# Shaping a minibinder against a SocA-like Panacea domain

The binder covers a mostly helical surface of a bacterial antitoxin SocA-like Panacea domain-containing protein. This surface is charged at one end, greasy in the middle and aromatic at the other end.

Target sequence: MEDVVKIASYISQRYEHQYGTRIDEMKLHKLLYFTQRECLIQLGEPMFGAKFKAWKYGPVILEIRQHYKDNSLSFSLSRESLQKYQGVFDKVFEQYAPKQSWSLSTLSHGEYSWKKAREGYSPYDTCDVDIDLSDIRKDAERINIRRFLLAQYKDFQMSRA

Starting binder sequence: MSPKPRKDVRQFLATLRRGRAAGPEGEAAFRAELRAFLITFLGKDADEDFMQELIDDFARRFQ

Modelled complex:
Amino acid sequence: MEDVVKIASYISQRYEHQYGTRIDEMKLHKLLYFTQRECLIQLGEPMFGAKFKAWKYGPVILEIRQHYKDNSLSFSLSRESLQKYQGVFDKVFEQYAPKQSWSLSTLSHGEYSWKKAREGYSPYDTCDVDIDLSDIRKDAERINIRRFLLAQYKDFQMSRA
Amino acid sequence: MSPKPRKDVRQFLATLRRGRAAGPEGEAAFRAELRAFLITFLGKDADEDFMQELIDDFARRFQ
Repeated sequence: MEDVVKIASYISQRYEHQYGTRIDEMKLHKLLYFTQRECLIQLGEPMFGAKFKAWKYGPVILEIRQHYKDNSLSFSLSRESLQKYQGVFDKVFEQYAPKQSWSLSTLSHGEYSWKKAREGYSPYDTCDVDIDLSDIRKDAERINIRRFLLAQYKDFQMSRA
Repeated sequence: MSPKPRKDVRQFLATLRRGRAAGPEGEAAFRAELRAFLITFLGKDADEDFMQELIDDFARRFQ
């Protein structure tokens, strides 16, 4: 497991290198969520211990908000950690980094983990409920199911006239 | 996940796509057959919201 500030620093630095602009804060928090979920898919374990809050526009990590505001996401991951997690980061940057921030927010509203934490709240309510890791594991399993079914569809598509 | 054998799932999806008829009745039949499959495929992990998301996604992809 790693310090979430180091993970957020890596994502922010990689994003700026690849896209030539500072990552917007909403996108950073959503990429952190999808990174944690993907780590559960690929490695069976969480990448970091920090918890997400089920905010109105999707999962947010309060510590990262402060570091973003202070422009202090300047930490590095060790070479060992980068090697361990490279497949996870590559998948997140392939699938989610290109999407607009509001698209990522909308995607996060479909997550079982976020919806469960929001139970009893209206879409406009402030909500500071922690998202349970076990519920993120359920989201990870749902993504595995979707990827499996999609793979069966793509195999058929390749054989069609 | 409670997967069926890959061959059974692939054959089901191929048959479902070939049999998809145009118009509202064809669309409804496609969605109903996919739902019935997902109930069996997911078993006790079946969840109404999750199944509906999958059905909507695959309905768009199979067009």

The binder has three helices and 63 residues, so every residue numbered above 100 here belongs to the target. At the start, helix 1 lies along the target's Phe148, Gln152 and Phe156, and helix 2 covers Ile145 and Leu149. Helix 3 stretches from Arg142 to Tyr153.

Every structure and outcome here is computed, and none has been confirmed by experiment. Each candidate is made from, and compared with, the best design so far, called the working design.

## The helices along the target surface

Is the M1Y, L13V, E53Y candidate a stronger binder than the starting design?

Prediction: No, about equivalent. Tyr1 gives up methionine's contacts with the target's Glu141 and Ile145, while Val13 touches Tyr153 and Phe156 as well as Gln152, and Tyr53 leans on Arg146. Hydrogen bonds to Tyr153 disappear elsewhere, so gains and losses may cancel. The starting design stays.

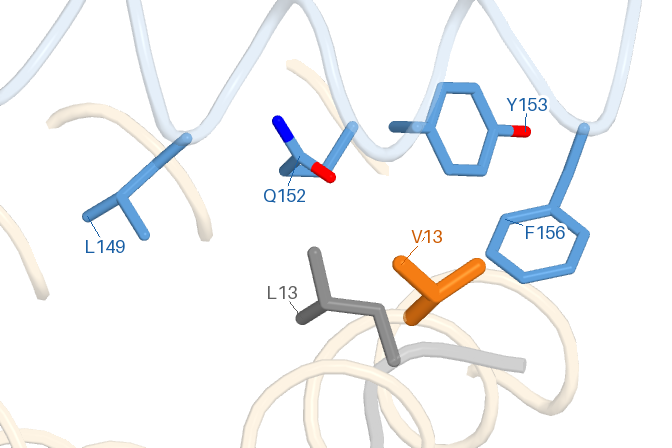
L13V, with the old side chain in gray, the new one in orange and the target's Leu149, Gln152, Tyr153 and Phe156 in blue. The close-ups each come from a single predicted structure, whose polar contacts are dashed; the text follows the consensus of the predictions, so the two can differ.

Are R6L and F58I worth making?

Prediction: Not for binding, as little change is expected. Binder position 6 trades the target's Gln152 for Phe148, and Ile58 keeps Leu149 but loses Leu150. The binder's Arg61 no longer sits near the like-charged Arg146, which may offset that loss.

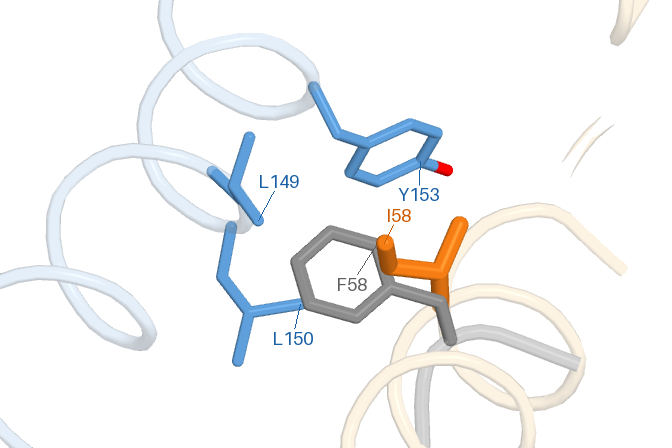
F58I beside the target's Leu149, Leu150 and Tyr153.

Do D47P and R61K hurt or help binding?

Prediction: They hurt badly, and the binder cannot be placed reliably. Proline removes the charge that paired Asp47 with the target's Arg142, while lysine replaces an arginine that lay against Leu150 and Tyr153. Either could be responsible.

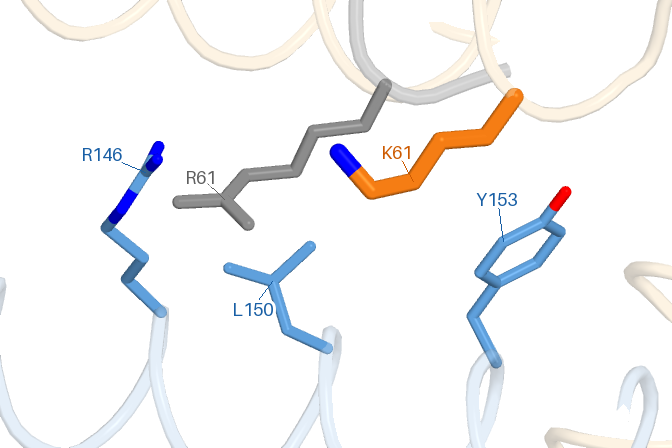
R61K with the target's Arg146, Leu150 and Tyr153.

Should I prioritize a binder with R6K, L42A and F62L?

Prediction: No, modelled binding falls. Lys6 loses arginine's contact with the target's Gln152, and the short Ala42 hardly reaches Ile145, though Leu62 still meets Tyr153. The binder's Arg17 also lets go of Tyr153. Thinner coverage of the target is a plausible cause.

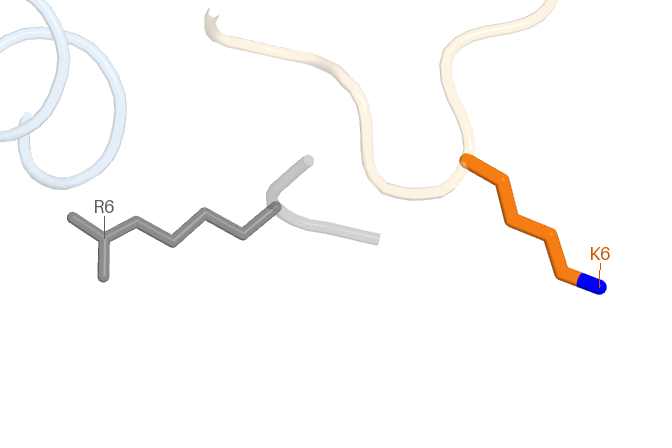
R6K, with the old binder laid onto the new pose and no target residue near enough to draw.

Does the R6S, L38G candidate bind more strongly than the working design?

Prediction: No, it is expected to be far weaker, with no dependable bound arrangement. Arg6 had rested on the target's Gln152, whereas Leu38 only grazed Leu149. A flexible glycine within helix 2 may undermine the binder's own fold.

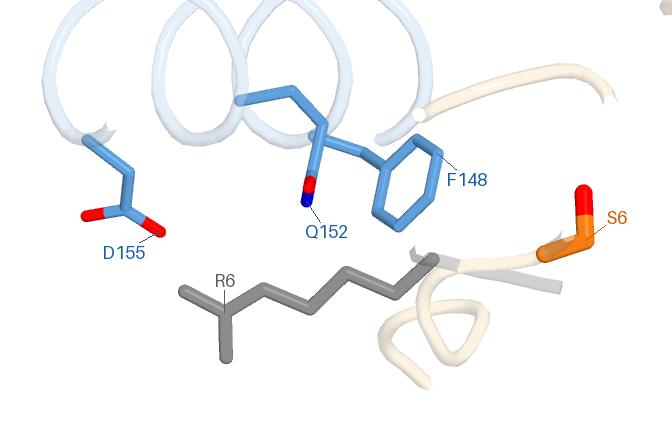
R6S laid onto the earlier design's pose, near the target's Phe148, Gln152 and Asp155.

What about V9G in helix 1: is it worth it?

Prediction: Probably, yes, since a gain in binding is predicted. Glycine gives up most of valine's contact with the target's Phe148 and Gln152, but the binder shifts and its Phe12 settles against Leu149, Gln152 and Tyr153. Removing bulk seems to let that ring in, outweighing the contacts Ala14 and Arg17 lose. This candidate becomes the working design.

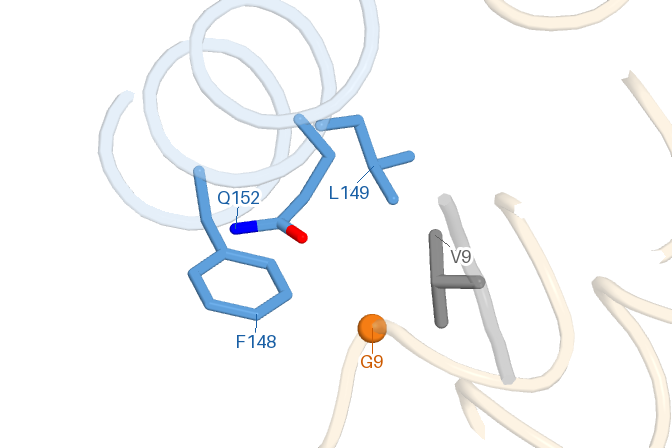
V9G facing the target's Phe148, Leu149 and Gln152.

## The loop after helix 2 and the helices around it

Does combining D45F with D57A help or hurt?

Prediction: It hurts greatly, leaving the binder's position uncertain. Asp45 sat near the target's like-charged Glu141, so its charge is unlikely to be missed. Asp57 formed a salt bridge with Arg146, and that loss may matter more, though the pair cannot be separated here.

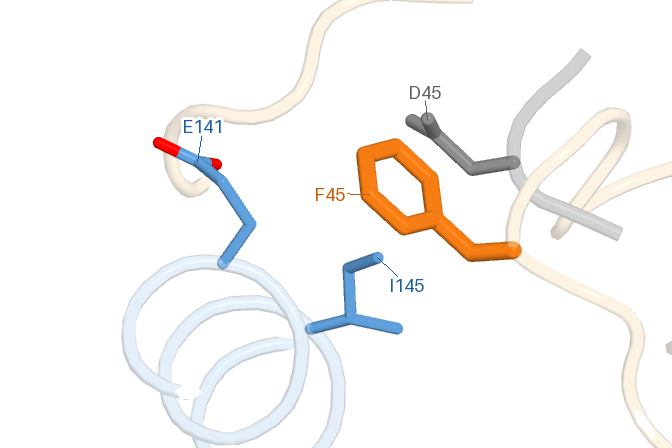
D45F near the target's Glu141 and Ile145.

Should K7R, L13R and D45L be a priority?

Prediction: No, computed binding drops steeply and no convincing complex forms. Lys7 had touched the target's Phe148 and Leu13 its Gln152, while Asp45 neighboured Glu141. These contacts do not reveal which mutation does the damage.

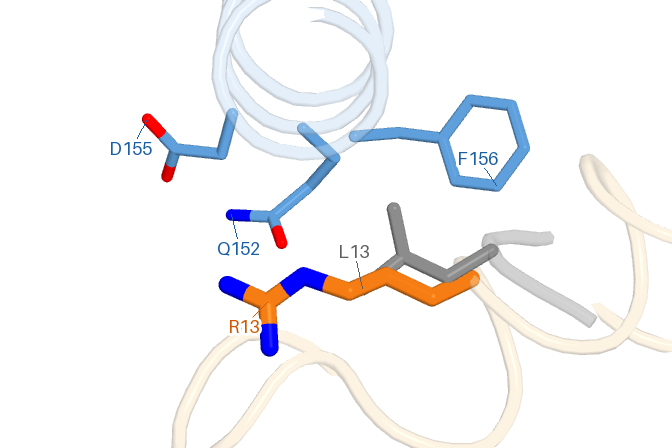
L13R with the target's Gln152, Asp155 and Phe156.

Is the D45N, F62L candidate stronger than the working design?

Prediction: Yes, it is modelled as stronger. Neutral Asn45 rests on the target's Ile145 and removes a negative charge from beside Glu141, while Leu62 touches Phe156 as phenylalanine did. Relief of repulsion is a likely explanation, although neither mutation is tested alone. Both are carried forward.

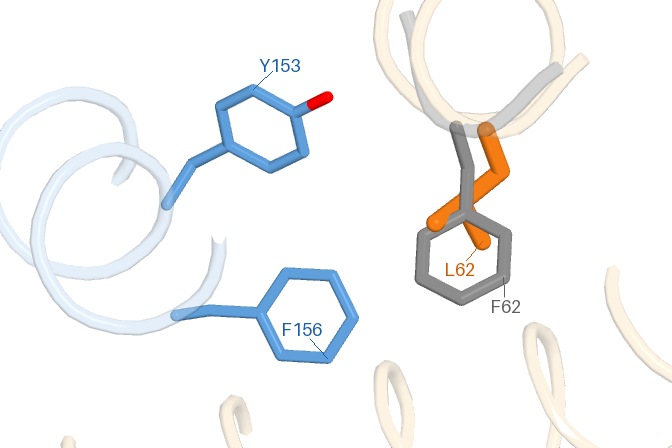
F62L beside the target's Tyr153 and Phe156.

Would M1L with F41M be worthwhile?

Prediction: Probably not, as binding is predicted to fall sharply. Leu1 only brushes the target's Glu141, where methionine had no lasting contact. Met41 keeps Leu149 but loses Phe148, and the binder's Asn45 comes off Ile145. Such modest changes do not fully explain so large a fall.

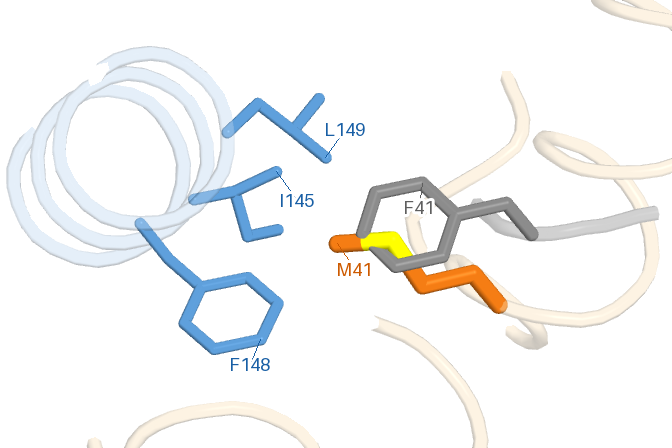
F41M with the target's Ile145, Phe148 and Leu149.

Do L13R, L16M and D47E together hurt or help?

Prediction: They help. Arg13 keeps leucine's contacts with the target's Gln152 and Phe156, adds a hydrogen bond to Gln152 and reaches Asp155. Met16 covers Tyr153 and Phe156 as leucine did. The longer Glu47 pairs with Lys138 as well as Arg142, and the binder's Asp49 also bridges to Arg142.

The richer polar network probably explains the gain, and all three mutations join the working design. L13R also appeared in a much poorer candidate, so its context seems to matter.

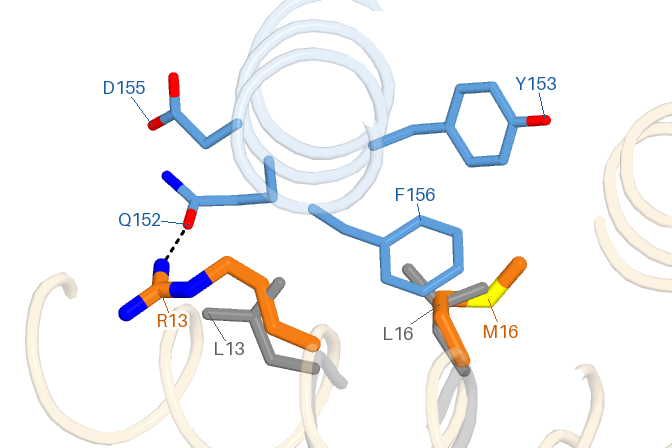
L13R and L16M against the target's Gln152, Tyr153, Asp155 and Phe156.

## The charged patch and the hydrophobic middle

Should I put F50E with E53D high on my list?

Prediction: No, expected binding is far lower, and the binder finds no reliable seat. Phe50 had covered the target's Arg142, Ile145 and Arg146, and glutamate is a poor substitute for that broad nonpolar face, even near positive charges. The shorter Asp53 may also miss Glu53's salt bridges to Lys115 and Arg146.

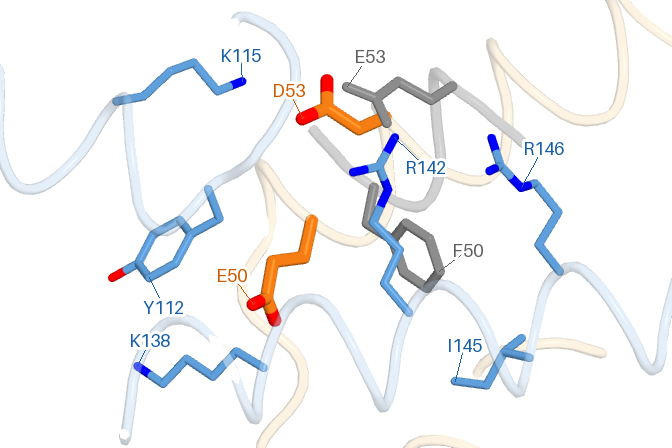
F50E and E53D among the target's Tyr112, Lys115, Lys138, Arg142, Ile145 and Arg146.

Do P5Y, R13T and E53Y make a stronger binder?

Prediction: No, it is predicted to be weaker. Tyr5 touches the target's Phe148 as proline did, but Thr13 retains only Phe156. Tyr53 exchanges salt bridges with Lys115 and Arg146 for a hydrogen bond and packing against Arg146, which now has the binder's Arg61 close by. Poorer polar pairing is the likely cost.

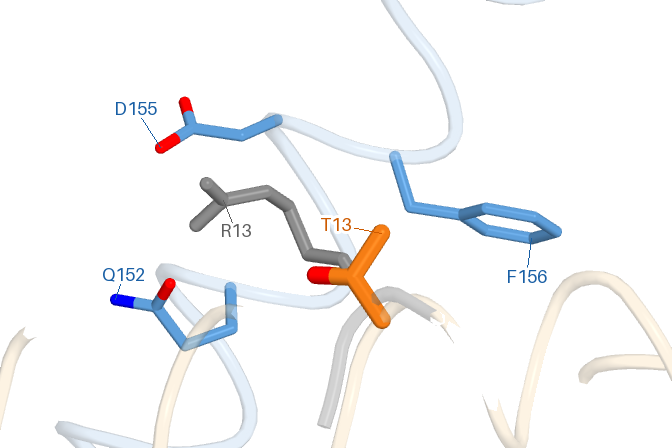
R13T near the target's Gln152, Asp155 and Phe156.

Is it worth trying F37E with L62F?

Prediction: Probably not, given a large predicted loss and no trustworthy placement. L62F restores a residue that earlier working designs tolerated, including against the target's Phe156. Suspicion therefore falls on F37E: Phe37 scarcely meets Leu149, but a charge there could disrupt the binder's core.

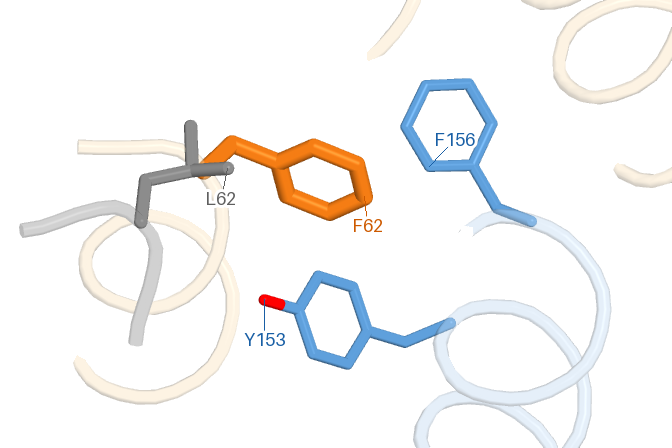
L62F with the target's Tyr153 and Phe156.

Is binding helped or hurt by F12I, F50L and F58V?

Prediction: Hurt, severely, with the complex left undefined. These three rings had together covered the target from Arg142 to Tyr153, with Phe12 and Phe58 both meeting Leu149. The replacements are hydrophobic but smaller, suggesting that size and shape matter at one or more of these positions.

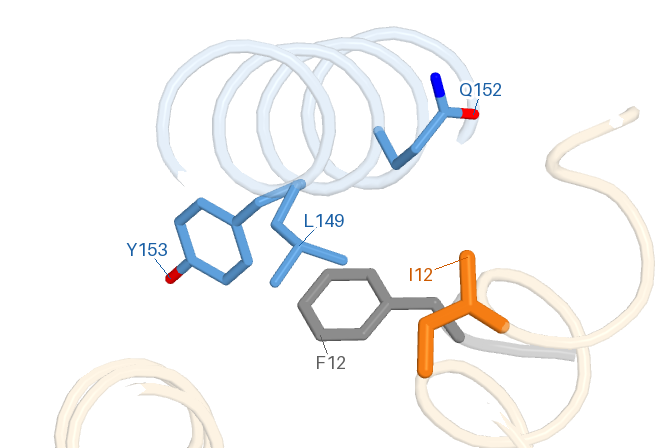
F12I facing the target's Leu149, Gln152 and Tyr153.

Does a candidate with E47I, F58Q and L62E deserve priority?

Prediction: No, modelled binding plunges and no credible docking remains. Ile47 cannot form salt bridges with the target's Lys138 and Arg142. Gln58 and Glu62 put polar groups where nonpolar side chains covered Leu149, Leu150, Tyr153 and Phe156. Any of these mismatches could contribute.

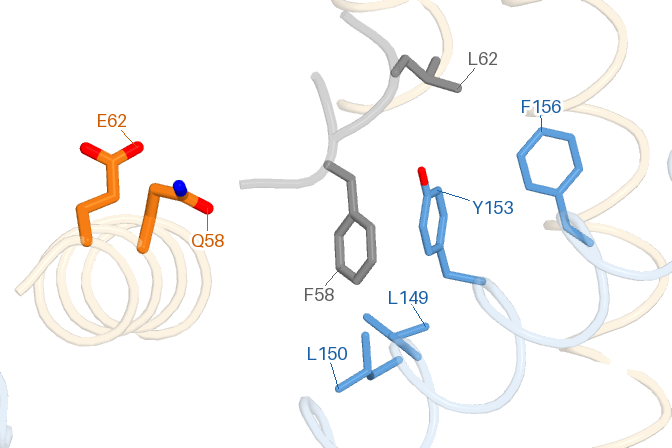
F58Q and L62E laid onto the earlier design's pose, with the target's Leu149, Leu150, Tyr153 and Phe156.

## The edge beside the target's Ile145 and Phe148

Is the F41A candidate a stronger binder than the working design?

Prediction: No, it is expected to be about equal, and it is not kept. Alanine loses the ring's contacts with the target's Phe148 and Leu149, yet other binder residues apparently suffice. This argues against a missing ring as the sole reason M1L with F41M fared badly.

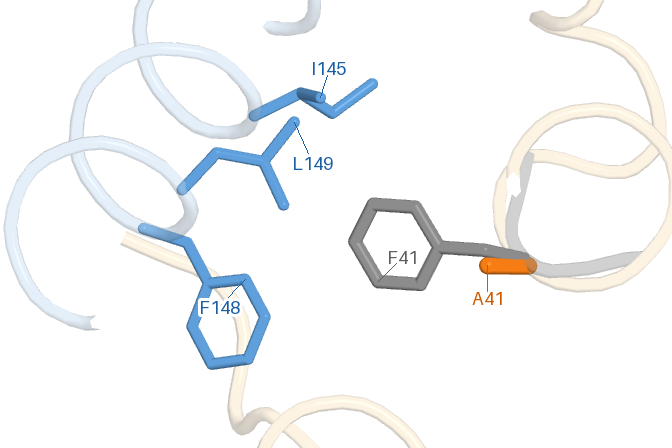
F41A near the target's Ile145, Phe148 and Leu149.

Is N45Y in the loop worth making?

Prediction: Probably not, because computed binding falls a long way. Tyr45 still touches the target's Ile145 but lacks the hydrogen bond Asn45 makes to Glu141. The binder shifts, taking Phe12 off Leu149 and Tyr153 and Arg13 off Phe156. New contacts, including a salt bridge from Arg17 to Asp155, do not seem to compensate.

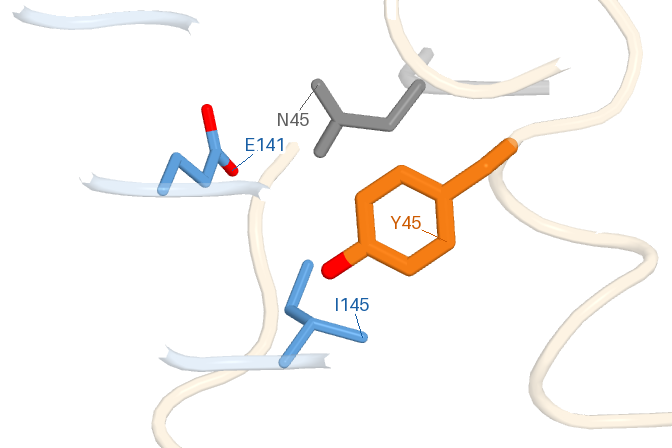
N45Y beside the target's Glu141 and Ile145.

Do P5Q and N45F hurt or help?

Prediction: Neither, so the working design stays. Gln5 keeps proline's contact with the target's Phe148, and Phe45 replaces the hydrogen bond with packing across Lys138, Glu141 and Ile145. A ring can apparently fit here, so neither bulk nor the lost hydrogen bond alone explains the tyrosine result.

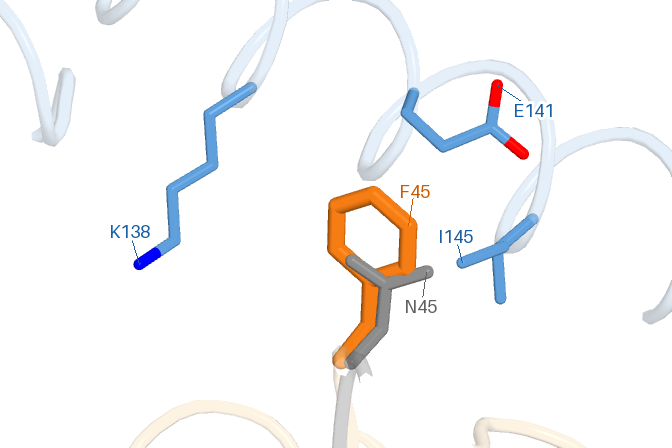
N45F with the target's Lys138, Glu141 and Ile145.

## The whole interface

The best design overall carries V9G, L13R, L16M, D45N, D47E and F62L. It is predicted to bind far better than the start, with a confidently modelled interface.

Final binder sequence: MSPKPRKDGRQFRATMRRGRAAGPEGEAAFRAELRAFLITFLGKNAEEDFMQELIDDFARRLQ

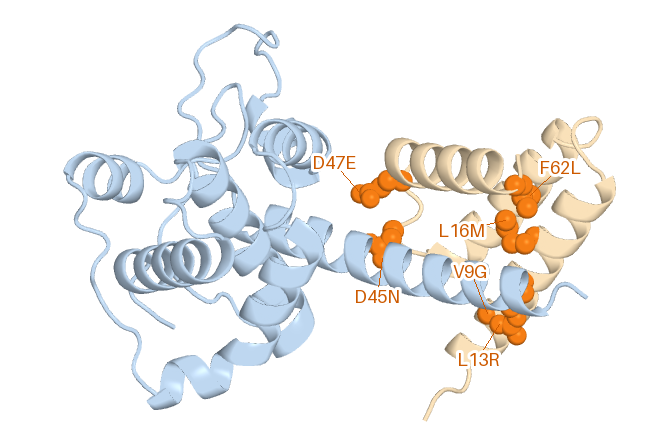
The final complex, with the target in pale blue, the binder in pale orange and side chains that differ from the start as orange spheres.

In the middle of the site, the predictions favor large hydrophobic side chains. The binder's Phe12, Phe50 and Phe58, supported by Leu42 and Leu54, cover the target's Ile145, Leu149, Leu150 and Tyr153. Glycine at position 9, the only gain traced to a single mutation, appears to make room for Phe12. Phe41 looks dispensable, and isoleucine is tolerated at 58 in one early candidate.

At the charged end, they favor acidic residues at binder positions 47, 49, 53 and 57, facing the target's Lys115, Lys138, Arg142 and Arg146. Position 45 faces Glu141 instead and suits neutral asparagine. At the aromatic end, they favor Arg13 reaching Gln152, with nonpolar Met16 and Leu62 against Phe156.

The predictions argue against tyrosine at 45. Less certainly, since the mutations came in groups, they also argue against removing the salt bridges, shrinking the central rings together or making them polar, and putting a charge at 37 or glycine at 38 in helix 2.